# A minibinder for the curlin subunit CsgB

The surface we are looking at lies near the C-terminus of CsgB, a curlin subunit from Gammaproteobacteria: two β-strands and the loop that joins them. A 66-residue minibinder covers this patch. The structures and outcomes here are all computed, so take each effect on binding as a plausible estimate that nobody has measured.

The target sequence: MNTNSDRKTSLLKALNKVFSLLLVTLLFGFYTQSSVAYDLDPSDELSIHTPELDSNSQYANVYQRGDYNNVAITQSGANQLTVRQLGEKNATRITQSGRFNQLAATQQGFENTLLVQQKGLRNSISSKQSGYNNAINLKQHGSHNQIDVNQYGNLNNVQISQNGYGLKASITQHGNNQKATIHQGY

The starting binder: MRRYAISYNMTEDAEVKAKANGEPVEAERKDGVIIIDVPLRDGENRVDVVIKDGDDEAPIILVQLA

In silico complex, binder last:
Amino acid sequence: MNTNSDRKTSLLKALNKVFSLLLVTLLFGFYTQSSVAYDLDPSDELSIHTPELDSNSQYANVYQRGDYNNVAITQSGANQLTVRQLGEKNATRITQSGRFNQLAATQQGFENTLLVQQKGLRNSISSKQSGYNNAINLKQHGSHNQIDVNQYGNLNNVQISQNGYGLKASITQHGNNQKATIHQGY
Amino acid sequence: MRRYAISYNMTEDAEVKAKANGEPVEAERKDGVIIIDVPLRDGENRVDVVIKDGDDEAPIILVQLA
Repeated sequence: MNTNSDRKTSLLKALNKVFSLLLVTLLFGFYTQSSVAYDLDPSDELSIHTPELDSNSQYANVYQRGDYNNVAITQSGANQLTVRQLGEKNATRITQSGRFNQLAATQQGFENTLLVQQKGLRNSISSKQSGYNNAINLKQHGSHNQIDVNQYGNLNNVQISQNGYGLKASITQHGNNQKATIHQGY
Repeated sequence: MRRYAISYNMTEDAEVKAKANGEPVEAERKDGVIIIDVPLRDGENRVDVVIKDGDDEAPIILVQLA
């Protein structure tokens, strides 16, 4: 595996040479900040390349580019999480618990806010914010539930809550100052 | 019958189109809430909603197993 390459040198090369993908699995902030919950044993640092997650594996990958981006993550159980923040003053707060839950989030732009509570079994969340001062607040409880949210523009707001089994909610907002609230389940 | 409700800030001129399991259905609008009543079928039930309000657009998909 490539973990024995100098992680610092590898990260610097990826940042400078990969133009179409600004995907760096580890930032310098991970090594100097203790505020991010990152529960991996040494063998699980390779889980990005593993075809299937083990039932006892936790995985969190945070990529930040730009200034004053903030991430606060609390994970328990065996779950997968990826967060990318590109720009300035983007904020993410995530609580993820249970097993086999997946969360992928991208914030691109300025002052975008993401709040997520994900709990249960085999739930999935994907979110993307592109623009200025967009907000997403998600609460997903249960099993086999899916949320997809995309915001393109400014000052858009989405609140989604799911509580149940086999629920899906998807919304894409194109424009500005759009506010949506969706509740599914019991 | 299953009632779906979506709260959305939209103008009175907004266009709302809905489908239930692929078939067009009427979407009632009441004070910023879109209401769609769907006869449930066994298995997967899908509601698609598209809101267009001037230059703003929001496609929405809701799925529920019955």

The patch runs from Y165 to G185, so any residue numbered above 66 belongs to the target. The binder's sixth strand lies along the first target strand, while its residues 7 to 9 meet the second. Each trial modifies the working design, our best so far, and is compared with it.

## Trial 1: A58G

With A58G, predicted binding is much weaker. A58, in the sixth strand, only grazes the target's T172, Q173 and Q178, yet the variant has no reliable docked arrangement. Glycine probably makes the strand too flexible. We keep alanine.

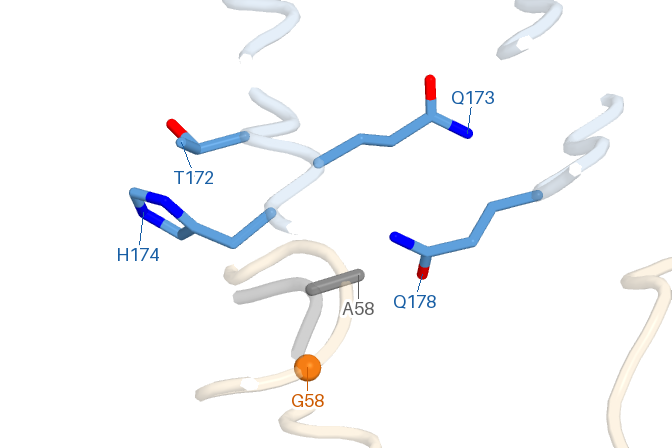
A58G overlaid on the earlier pose near T172, Q173, H174 and Q178, with the old side chain gray, the new orange and target residues blue. Throughout, dashed lines are the polar contacts of just the one model drawn; some don't hold up in repeat predictions, and the text doesn't count them.

## Trial 2: I61V

I61V leaves predicted binding about the same. Either residue makes a backbone hydrogen bond with the target's S170. Both are β-branched and suit a strand, which may explain the tolerance. Isoleucine stays.

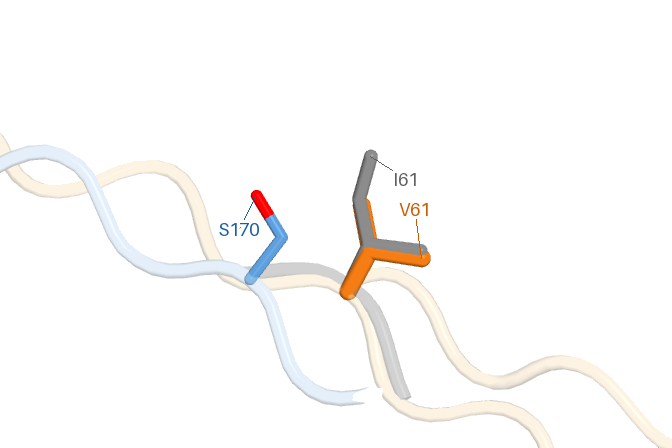
I61V beside the target's S170.

## Trial 3: E57D

E57D underperforms badly in silico. E57 pairs its backbone with the target's H174, whereas the aspartate variant cannot be placed with confidence. The charge is unchanged, so aspartate's shorter reach or poorer strand propensity may be responsible. We retain glutamate.

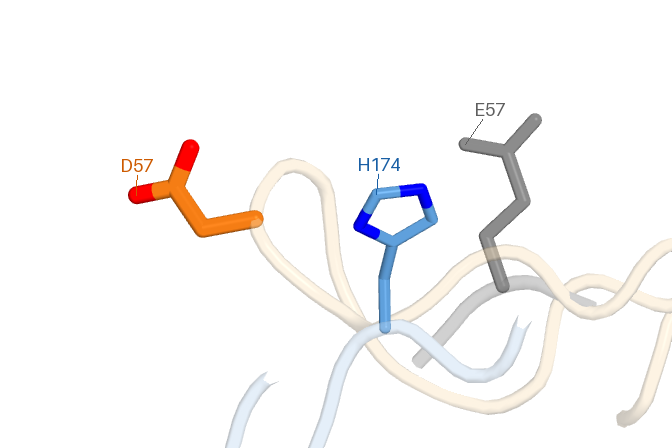
E57D overlaid on the earlier pose beside H174.

## Trial 4: N9D

N9D is predicted to diminish binding sharply. N9, in a binder loop, hydrogen-bonds to the backbone of the target's N177 and K179 and rests against Q178 and K179. With aspartate, no dependable pose emerges. Asparagine's side chain can donate hydrogen bonds and aspartate's cannot, a likely reason. N9 remains.

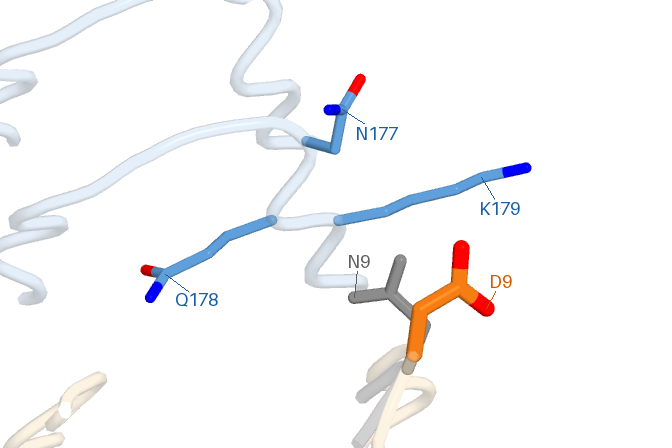
N9D with the target's N177, Q178 and K179.

## Trial 5: I60G+L62E

For I60G+L62E, predicted binding is far weaker. I60 sits against the target's I171, and L62 against A169 and I182; the variant's placement is uncertain. Stripping one hydrophobic side chain and charging the other plausibly spoils this nonpolar contact, though we cannot divide the blame. Neither is kept.

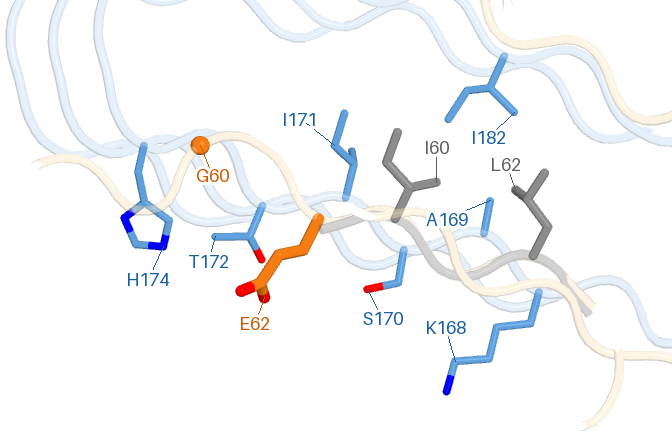
I60G+L62E overlaid on the earlier pose, with K168 through T172, H174 and I182.

## Trial 6: A58V

A58V underperforms in silico. Alanine's light touch on the target's T172, Q173 and Q178 again gives way to an unreliable pose. Valine favors strands, so perhaps it is simply too bulky here. Alanine, between glycine and valine in size, stays.

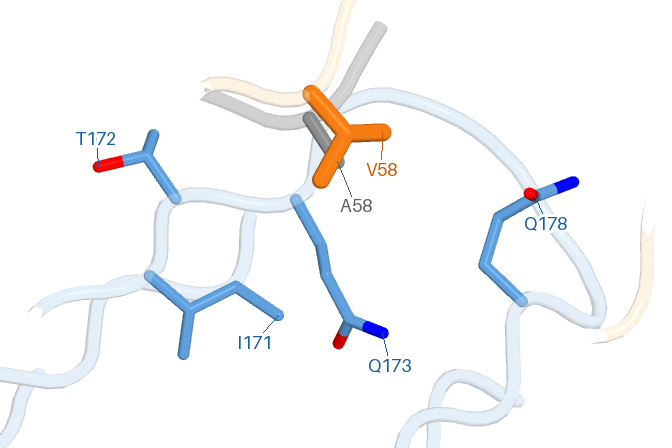
A58V among the target's I171, T172, Q173 and Q178.

## Trial 7: P59K

P59K is predicted to boost binding greatly. Lysine keeps the backbone hydrogen bond with the target's T172 but loses proline's side-chain contact there. Elsewhere, the binder's Y8 gains a hydrogen bond to Q173. Proline lacks a backbone NH and distorts strands, so removing it probably improves the pairing. P59K enters the working design.

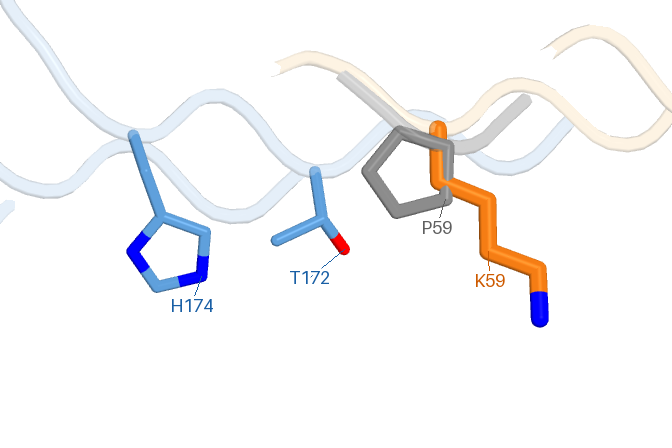
P59K beside the target's T172 and H174.

## Trial 8: D56N

With D56N, predicted binding is stronger. Both residues hydrogen-bond to the backbone of N176 in the target's loop and lie against Q178, so the contacts do not explain the gain. A neutral amide may be easier to shield from water than a carboxylate. We carry it forward.

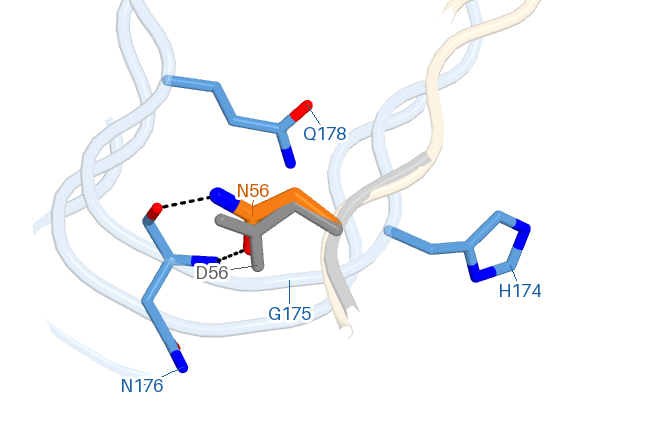
D56N near the target's H174, G175, N176 and Q178.

## Trial 9: S7P+L65P

S7P+L65P outperforms the working design in silico. In the binder's first strand, P7 preserves serine's packing and backbone hydrogen bond with the target's T181, a bond proline can accept through its carbonyl. At the end of the sixth strand, position 65 shifts its contact from Y165 to G166. Either proline might usefully stiffen the chain, and we keep both.

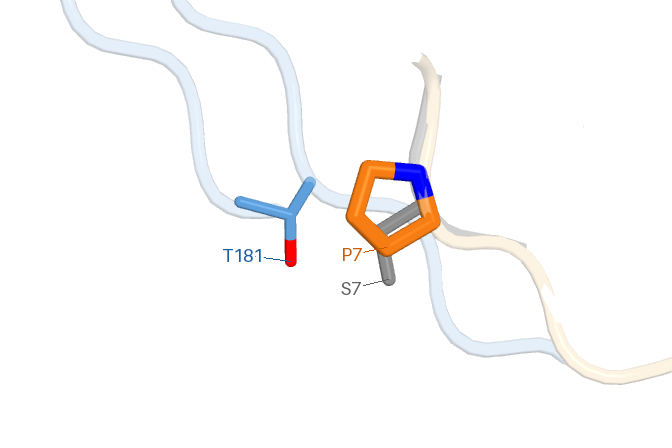
S7P beside the target's T181.

## Trial 10: N56D+L62E

N56D+L62E is predicted to diminish binding. Position 56 keeps its contacts. E62 still touches the target's I182 and hydrogen-bonds to Q184, but loses A169. Also gone are Y8's bond to Q173, V63's backbone bond to Q184 and P65's contact with G166. Undoing trial 8 and charging a nonpolar site could both contribute. We drop the pair.

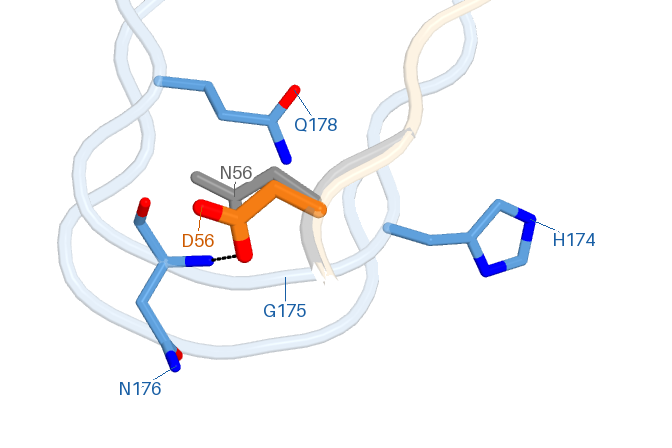
N56D near the target's H174, G175, N176 and Q178.

## Trial 11: N9Q+V63Q

N9Q+V63Q makes no real difference to predicted binding. Q9 retains the bond to the target's N177 and backbone pairing with K179, but loses the side-chain bond to K179 and the contact with Q178. Q63 reproduces valine's contacts with K168 and Q184, while the binder's Q64 leaves L167. Keeping an amide at 9 and the backbone bonds at 63 may suffice. The working design stands.

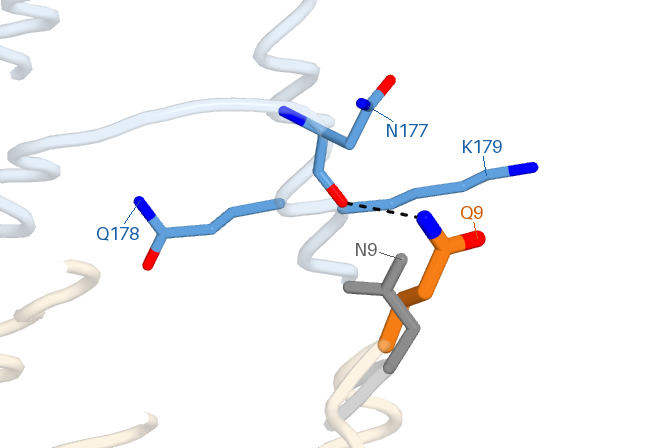
N9Q with the target's N177, Q178 and K179.

## Trial 12: I61V

I61V, now on the updated design, again performs about equally in silico. The backbone bond with the target's S170 persists, suggesting that isoleucine's extra carbon adds little. We do not adopt it here.

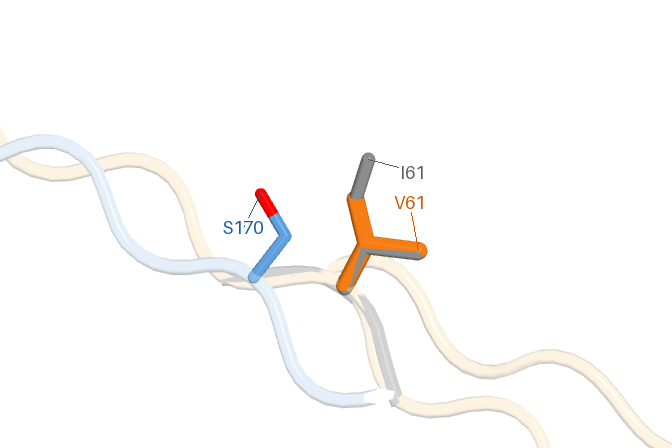
I61V next to the target's S170.

## Trial 13: E57L+K59L

Under E57L+K59L, predicted binding is much weaker. The backbone bonds with the target's H174 and T172 survive, and L57 even nestles against H174, although P65 loses G166. These contacts hardly explain so large a drop. Both positions probably face solvent, where long charged side chains would suit better than leucines. We discard both.

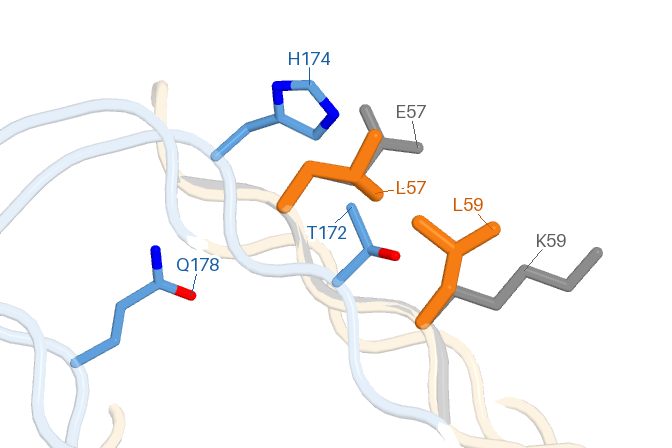
E57L+K59L near the target's T172, H174 and Q178.

## Trial 14: D42P+K59R+I61V

D42P+K59R+I61V is predicted to boost binding. Loop position 42 has no lasting target contact before or after. R59 and V61 maintain the backbone bonds with the target's T172 and S170, and P65 loses G166, so the contacts offer no explanation. Since I61V was neutral alone, a stiffer loop or the arginine may be helping. All three go forward.

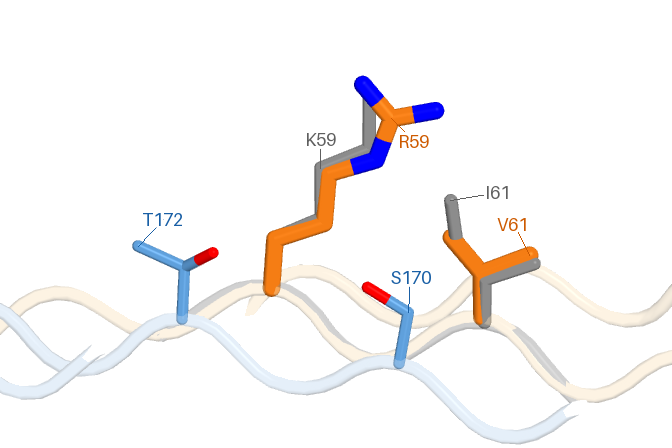
K59R and I61V with the target's S170 and T172.

## Trial 15: N9D+R59K

N9D+R59K underperforms in silico. K59 pairs with the target's T172 just as arginine does. D9 still pairs with and touches K179, but loses the side-chain bonds to the N177 and K179 backbone and the contact with Q178. That fits the missing donor suspected in trial 4, though R59K may contribute. Neither is adopted.

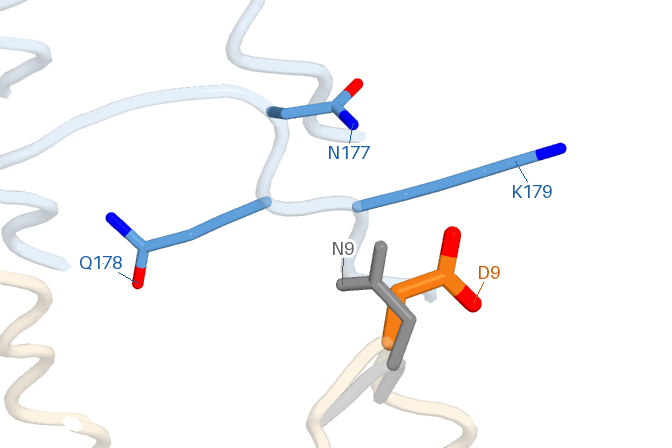
N9D near the target's N177, Q178 and K179.

## Trial 16: L62A

L62A is predicted to diminish binding severely. Leucine covers the target's A169 and I182, whereas alanine merely brushes K168, A169 and Q184. The binder's I60 now reaches I182 and its E44 forms a salt bridge with K168, but Y8 loses its bond to Q173. The new contacts apparently cannot replace leucine's hydrophobic bulk, so L62 stays.

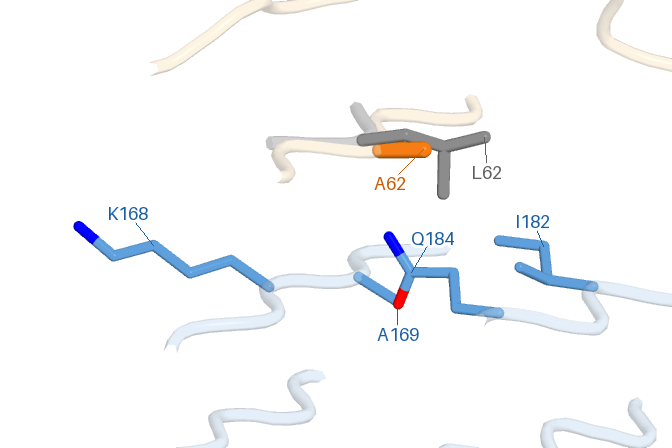
L62A among the target's K168, A169, I182 and Q184.

## Trial 17: Q64I

With Q64I, predicted binding is weaker. Glutamine lies against the target's L167; isoleucine loses that contact and only skims Q184, while the binder's P65 picks up G166 and L167. A longer, unbranched side chain may fit this edge better. We keep glutamine.

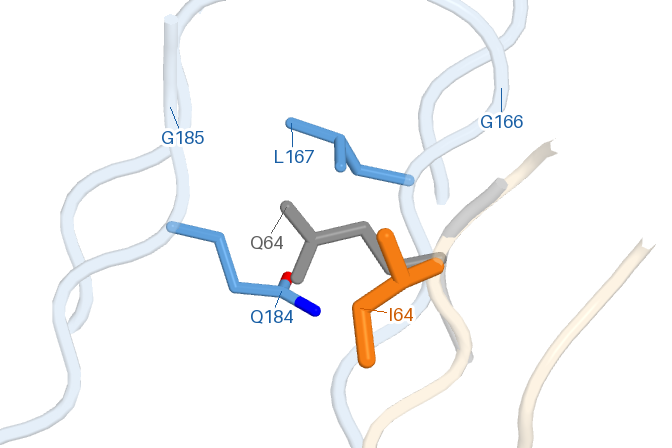
Q64I near the target's G166, L167, Q184 and G185.

## What CsgB wants from a binder

The best design comes from trial 14 and carries S7P+D42P+D56N+P59R+I61V+L65P. Its interface is confidently modelled, and its predicted binding is far stronger than the starting binder's.

The final sequence: MRRYAIPYNMTEDAEVKAKANGEPVEAERKDGVIIIDVPLRPGENRVDVVIKDGDNEARIVLVQPA

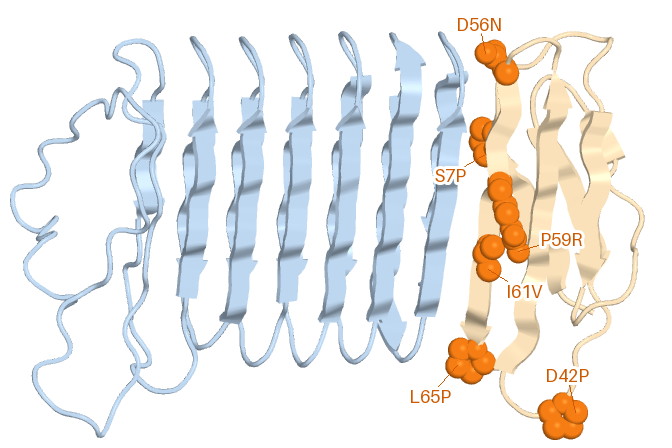
The final complex, target pale blue and binder pale orange, with side chains that differ from the start as orange spheres.

The predictions favor a regular strand whose positions 57, 59, 61 and 63 pair through the backbone with the target's H174, T172, S170 and K168. They prefer glutamate at 57 and lysine or arginine at 59, and accept isoleucine or valine at 61.

Between these positions, side-chain fit appears to matter. The favored pattern is a small alanine at 58 against the target's Q173, isoleucine at 60 against I171, a bulky leucine at 62 over A169 and I182, and glutamine at 64 against L167.

Around the target's loop and second strand, the predictions favor neutral amides at 9 and 56, bonding to the target backbone. Y8, never varied, hydrogen-bonds to Q173 and Q178 and rests on A180.

They argue against proline at 59, although prolines at 7, 42 and 65 are accommodated. They also disfavor aspartate at 9, 56 or 57, glycine or valine at 58, paired leucines at 57 and 59, isoleucine at 64, and shrinking or probably charging the leucine at 62.